Side-chain swaps in a minibinder against an unannotated Actinomycetota protein

The starting design is a 93-residue helical minibinder, modelled against an unannotated protein from Actinomycetota, or possibly one domain of it. All structures and outcomes here are computed predictions, and none comes from an assay.

Target: MPGWRPLFVTDDEGTAGTLGDVASLRLFARAREIAGTGAADVPGATVDEVVAEAVRRFGPDFAELLASCRIWLNGEAVSGSTAVTDKDEVAVLPPVSGGCR

Starting design: SKEAQKKFIRLLKEFFKEVKKAKSKEEMEKVKEKYEKKVENLLKKNGVSAKERSRLMALFADLAEIDIFLKSPKMQEELLLVVIESAEEIFNQ

Folding the sequences together gives this model.
């Protein structure tokens, strides 16, 4: 019964970025001001990859802001591992302080 | 300057409500033009610098995107709060 070694039968071998597509990135408020633009086409296959490319493009002040930003994909808050295509809209919203004294 | 800030935030909230009610491109464009004129007049009358006016008008443009890119009600409300806080920061710098 040699059935303990299945060959590659899973899609999660960690192959990412196979499409090479660019996502539509939208930047609002402070994120827009730090980046110097409200929109950019940024390569990446996941939200994390898109964010990493945005940091390279827009610099360390942008990276610092992102640590507290919300990332929205197609109008929904998402995790960094979420897949992104060239039909997706990735929105970066700065945090809301909300009454902190 | 605090009076101008309060009036500006009221216009943001009114704009947000009207953009959400607009049901056609034509209605949306009329709402945008109406509030662009109202905001520009408010800011000029209150002596807001051209640089600050540009930054504040960009916040209205951010809200205008709720119909195109930000279709979730939760995200739309979050954007309104972000824009209000950003406006307060501009007025209080």
């Amino acid at each position: 019964m040699p059935g303990w070694r299945p060959l590659f039968v899973t899609d999660d071998e960690g192959t990412a970025g196979t499409l090479g597509d660019v996502a539509s990135l939208r930047l609002f408020a402070r994120a827009r001001e730090i980046a110097g633009t409200g929109a950019a086409d940024v390569p990446g296959a996941t939200v994390d990859e898109v964010v990493a490319e945005a940091v390279r493009r827009f610099g360390p002040d942008f990276a610092e802001l992102l640590a507290s930003c919300r990332i929205w994909l197609n109008g929904e808050a998402v995790s960094g591992s979420t897949a992104v295509t060239d039909k997706d809209e990735v929105a970066v919203l700065p945090p809301v302080s909300g009454g902190c004294r | 300057s605090k009076e101008a800030q309060k009036k500006f935030i009221r216009l943001l909230k009114e704009f947000f409500k009207e953009v959400k009610k607009a049901k056609s491109k034509e209605e949306m464009e009329k709402v945008k033009e109406k509030y662009e004129k109202k905001v520009e007049n408010l800011l000029k009358k209150n002596g807001v610098s051209a640089k600050e006016r540009s930054r504040l008008m960009a916040l209205f443009a951010d809200l205008a995107e709720i119909d195109i890119f930000l279709k979730s009600p939760k995200m739309q409300e979050e954007l309104l709060l972000v824009v209000i806080e950003s406006a307060e920061e501009i007025f209080n710098q």

The binder's third helix lies against target Arg26, Phe28, Ala29, Arg32 and Glu33, and the following loop reaches target Gly75 and Glu89. Its fourth helix crosses the target's strands at Arg70, Trp72, Phe28 and Leu93 and continues along the loop from Pro94 to Ser97. Every swap is made in the binder.

1. The first trial is R55H/S72Y. Binder Arg55 forms a salt bridge with target Glu33, and Ser72 rests on target Gly75, hydrogen-bonding to its backbone. With these swaps, the binder likely ranks below the starting design in predicted binding. His55 hydrogen-bonds to Glu33, Tyr72 spreads over target Asn74, Gly75 and Glu89, and the binder shifts, loosening its contact with Val96 and Ser97. The lost charge pair or the bulky ring may be responsible.

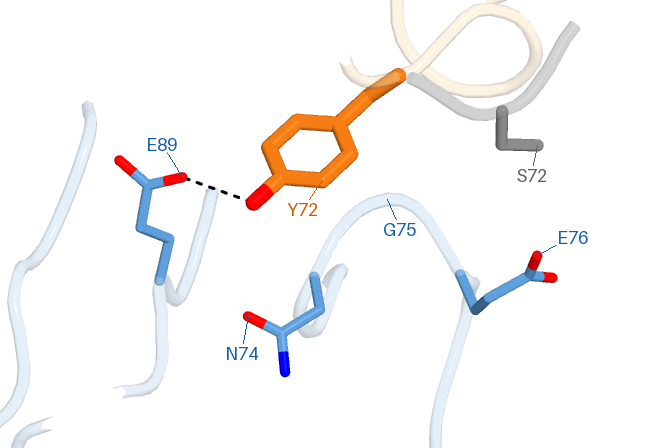
S72Y beside target Asn74, Gly75, Glu76 and Glu89, with the old side chain gray, the new one orange and target residues blue. These views use one predicted model apiece and draw its polar contacts as dashes; the text counts only contacts that most of the models share.

2. In D62S/E85R, binder Asp62 starts out touching target Phe28, hydrogen-bonding to the Ala29 backbone and pairing with Arg32. Glu85 lies on target Val96 and hydrogen-bonds to Ser97. The variant is predicted to bind far less strongly. Ser62 retains the Phe28 and Ala29 contacts but has no charge for Arg32, while Arg85 only grazes the target loop. Either loss could matter.

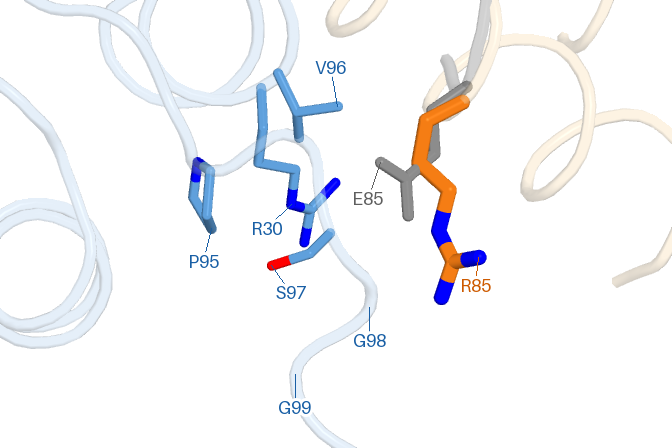
E85R with target Arg30 and the stretch from Pro95 to Gly99.

3. M75S/E89L replaces binder Met75, which lies against target Trp72, and binder Glu89, at the edge of target Arg30. These swaps are expected to leave a much weaker binder, and the variant cannot be placed reliably. Serine probably covers too little of the tryptophan ring, and leucine removes a negative charge near the arginine.

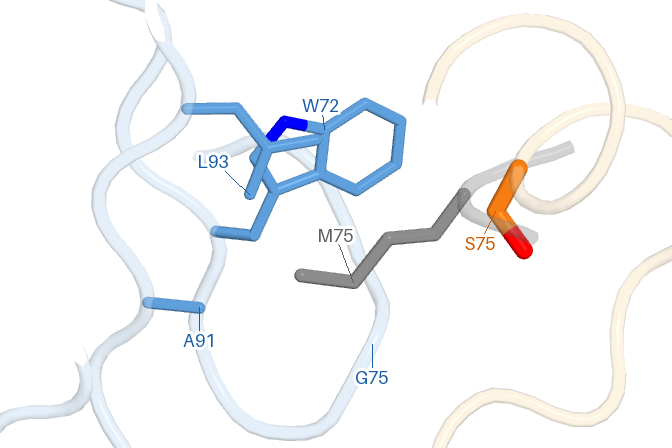
M75S, laid onto the earlier design's pose, with target Trp72, Gly75, Ala91 and Leu93.

4. D62M/L79V changes two binder residues that touch target Phe28, of which Asp62 also engages Ala29 and Arg32. The prediction is that it binds far worse, with no dependable placement. Methionine cannot form a salt bridge, and the shorter valine may fall short of the phenyl ring.

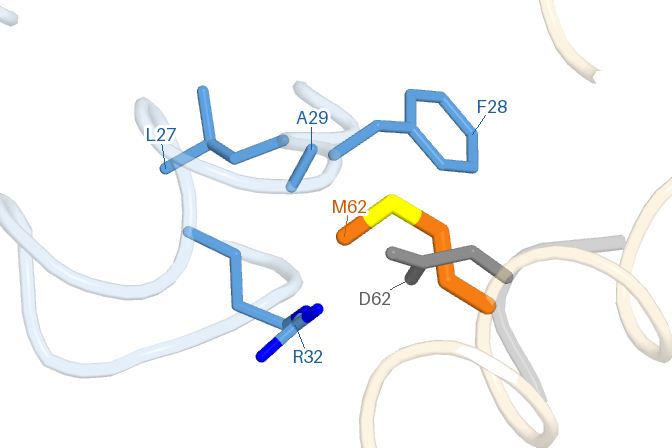
D62M, laid onto the earlier design's pose, with target Leu27, Phe28, Ala29 and Arg32.

5. F69A/E89I alters binder Phe69, which leans on the target's Glu89, and the binder's own Glu89, near target Arg30. Carrying these swaps, the binder forms a much weaker predicted interaction. Neither new residue keeps a lasting contact, and the binder moves, losing Leu79's contact with target Phe28 and Val82's with Pro94. The ring or the charge may have helped to seat it.

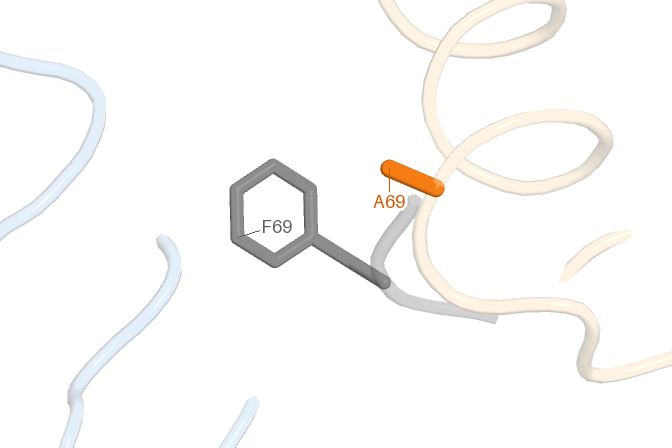
F69A, with the old binder laid onto the new pose and no target residue near enough to draw.

6. In E65Q/S86L, binder Glu65 begins paired with target Arg26 and touching Phe28, while Ser86 just brushes target Ala29 and Arg30. The modelled interface is plausibly as stable as before. Gln65 keeps only the Phe28 contact, Leu86 settles against Ala29 and Arg30, and binder Leu59 leaves Ala29. Gains and losses may cancel, or all may be minor.

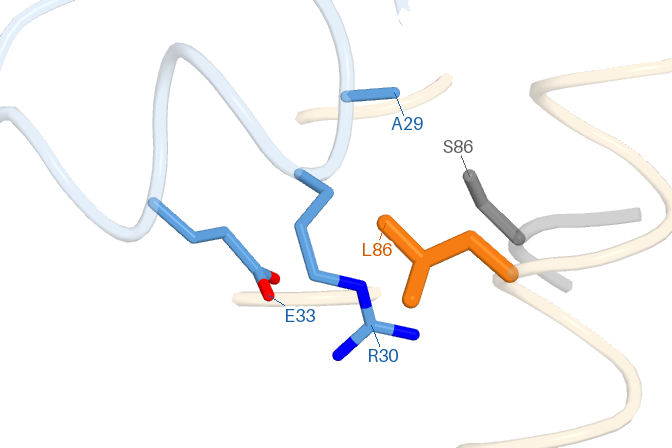
S86L with target Ala29, Arg30 and Glu33.

7. D62N/V82E changes binder Asp62, the partner of target Arg32, and Val82, which sits on target Pro94 and Val96. The binder likely ranks far below the starting design in predicted binding, and its position is uncertain. Asparagine keeps aspartate's size without its charge, while glutamate brings a charge to a nonpolar patch. Both are plausible costs.

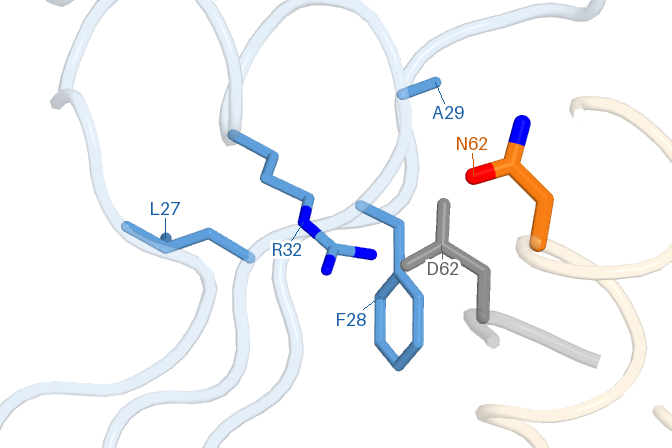
D62N with target Leu27, Phe28, Ala29 and Arg32.

8. S72A/S86Q replaces binder Ser72, hydrogen-bonded to target Gly75, and Ser86, on the fringe of target Ala29 and Arg30. The variant is predicted to bind more strongly and becomes the best design so far. Ala72 still touches Gly75 without the hydrogen bond. Gln86 lies along Ala29 and Arg30, hydrogen-bonding to the Arg30 backbone and to Glu33, and binder Met75 now reaches target Ala91. Glutamine's reach and polar tip may help, though its effect cannot be separated from alanine's.

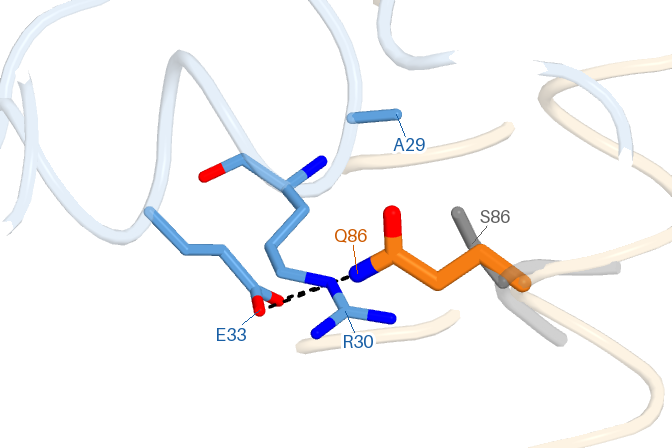
S86Q with target Ala29, Arg30 and Glu33.

9. Q5E/E85S changes binder Gln5, away from the interface in the first helix, and Glu85, which lies on target Val96 and Ser97. These swaps are expected to give a stronger binder, and it takes over as the best design so far. Glu5 makes no lasting contact. Ser85 preserves the Val96 contact and hydrogen bonds to Ser97, and binder Glu65 gains a salt bridge to target Arg26 relative to the previous design. A compact polar residue may fit this loop more easily, although Glu5 could contribute indirectly.

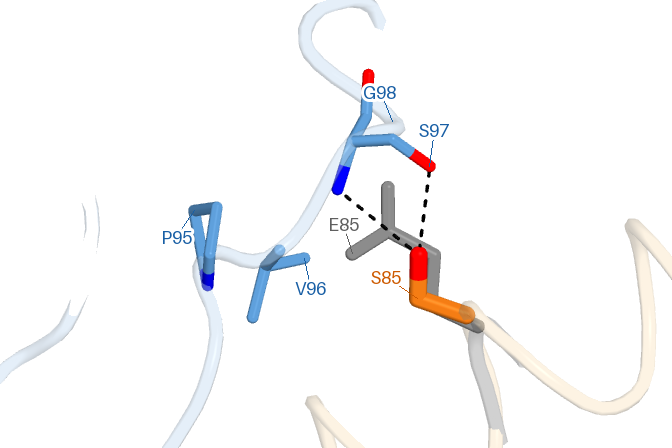
E85S with target Pro95, Val96, Ser97 and Gly98.

10. E78A/E89H removes two binder glutamates. In the best design so far, Glu78 lies across target Trp72 and Leu93, and Glu89 forms a salt bridge with target Arg30. The variant is predicted to bind far worse. Ala78 reaches only Trp72, His89 grazes the target's C-terminus, and the binder shifts. Reduced coverage of the strands and the broken charge pair are both likely causes.

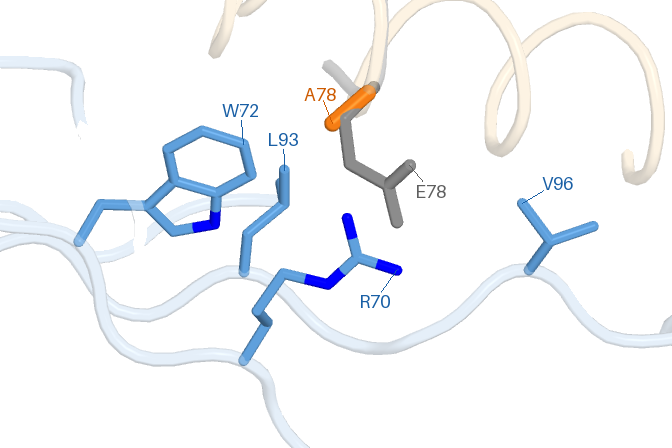
E78A with target Arg70, Trp72, Leu93 and Val96.

11. V31I/F69Y changes binder Val31, off the interface in the second helix, and Phe69, which now rests on target Phe28. The predicted interaction roughly matches that of the best design so far, which is retained. Ile31 stays clear of the target, and Tyr69 only skims Phe28 and its surroundings. The position appears to tolerate either ring.

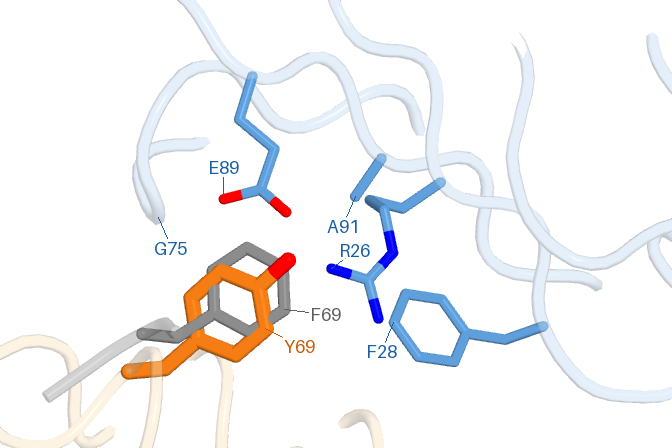
F69Y with target Arg26, Phe28, Gly75, Glu89 and Ala91.

12. E65N/Q86M replaces binder Glu65, against target Arg26 and Phe28, and Gln86, hydrogen-bonded to target Arg30 and Glu33. The modelled interface is plausibly as stable as before, and the swaps are not kept. Asn65 hardly reaches Arg26, while Met86 covers Ala29, Arg30 and Glu33 without hydrogen bonds. Neither the salt bridge nor those bonds seems essential.

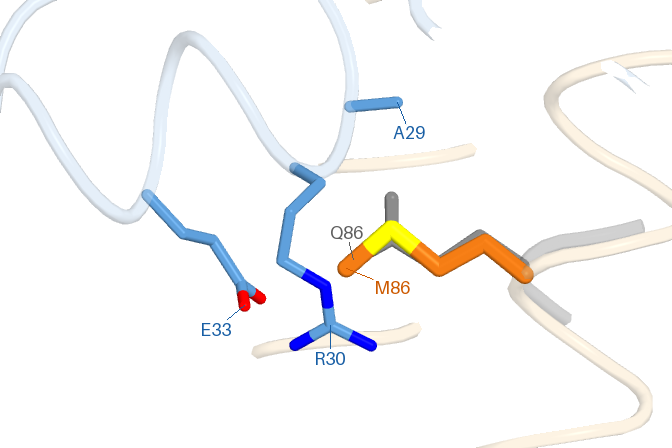
Q86M with target Ala29, Arg30 and Glu33.

13. E65M/Q86Y revisits binder Glu65 and Gln86, with the same starting contacts. In predicted binding, this variant likely ranks alongside the best design so far, which stays. Met65 touches target Phe28 alone, and Tyr86 covers Ala29, Arg30 and Glu33, hydrogen-bonding to the last. There seems to be room here even for a large ring.

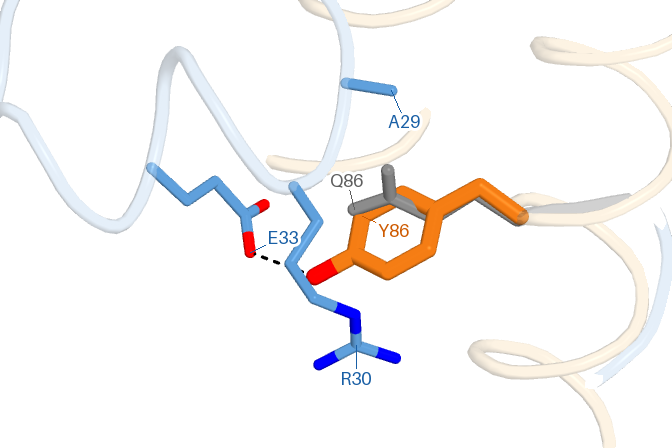
Q86Y with target Ala29, Arg30 and Glu33, the old binder laid onto the new pose.

14. E78M/E89G replaces binder Glu78, on target Trp72 and Leu93, and binder Glu89, paired with target Arg30. The variant is predicted to bind far less strongly, and no trustworthy arrangement emerges. Glycine removes the charge and may loosen the helix. Methionine preserves length at 78 but offers no charge to nearby target Arg70, so either swap may contribute.

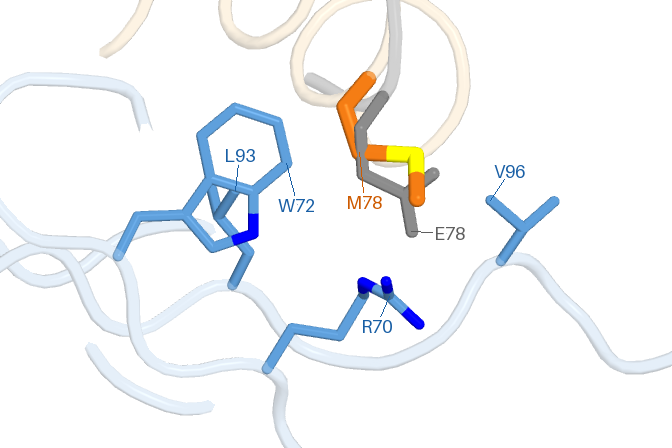
E78M with target Arg70, Trp72, Leu93 and Val96.

15. A58W/Q86S changes binder Ala58, just within reach of target Arg32, and Gln86, against target Ala29, Arg30 and Glu33. The swaps are expected to leave an equally good binder and are not adopted. Trp58 lies against Arg32, while Ser86 withdraws to a faint contact with Ala29. The new ring may compensate, or Gln86 may matter less than its contacts suggest.

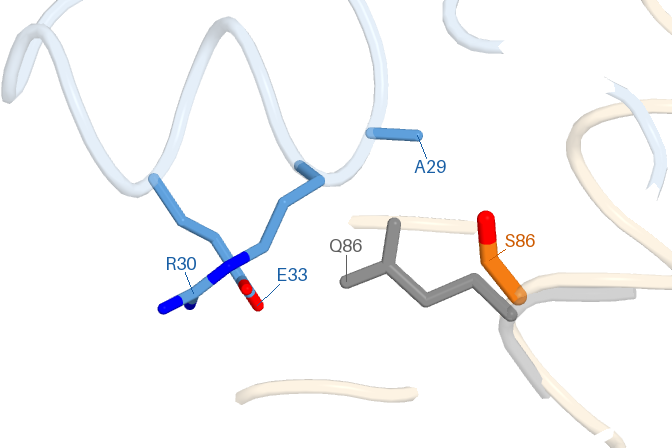
Q86S with target Ala29, Arg30 and Glu33.

16. L59D/S85K replaces binder Leu59, on target Ala29, and Ser85, hydrogen-bonded to target Ser97. The prediction is that it binds far worse. Asp59 pairs with Arg32 but sits close to the like charge of Glu33, and Lys85 loses hold of the loop. Repulsion at 59 may hurt, as may a long basic residue at 85, echoing trial 2.

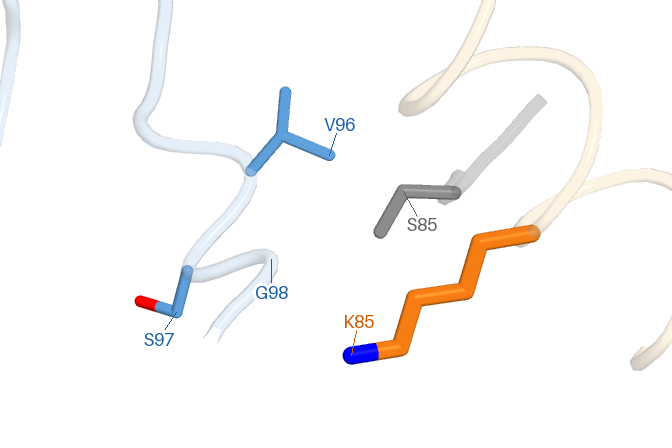
S85K with target Val96, Ser97 and Gly98.

The best design overall comes from trial 9 and carries Q5E/S72A/E85S/S86Q. Its interface is modelled with confidence, and it is predicted to bind far better than the starting design.

Final design: SKEAEKKFIRLLKEFFKEVKKAKSKEEMEKVKEKYEKKVENLLKKNGVSAKERSRLMALFADLAEIDIFLKAPKMQEELLLVVISQAEEIFNQ

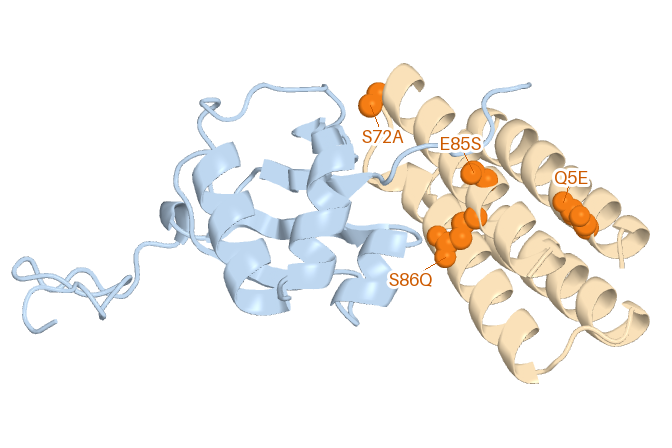
The final complex, with the target pale blue, the binder pale orange and the side chains that differ from the start as orange spheres.

The predictions favor a binder that covers this target's nonpolar surface and meets the bordering arginines with acidic side chains. Because every trial pairs two swaps, each position's role remains an inference. The most consistent cases are binder Asp62, facing target Arg32, and binder Glu89, facing Arg30: every variant lacking either has much weaker predicted binding.

For coverage, the predictions favor keeping binder Met75 and Glu78 over target Trp72 and Leu93, Leu79 and an aromatic residue at 69 by Phe28, Val82 on Pro94, and Leu59 on Ala29. They also favor retaining Arg55 opposite target Glu33, a small residue such as alanine at 72 against Gly75, and serine at 85 to hydrogen-bond with Ser97. Binder positions 65 and 86 appear to accept varied side chains. The changes to avoid are removing the charge at 62 or 89, trimming the side chains that cover the target's aromatic rings, adding bulk at 72, placing an acid at 59 or 82, and putting a long basic residue at 85.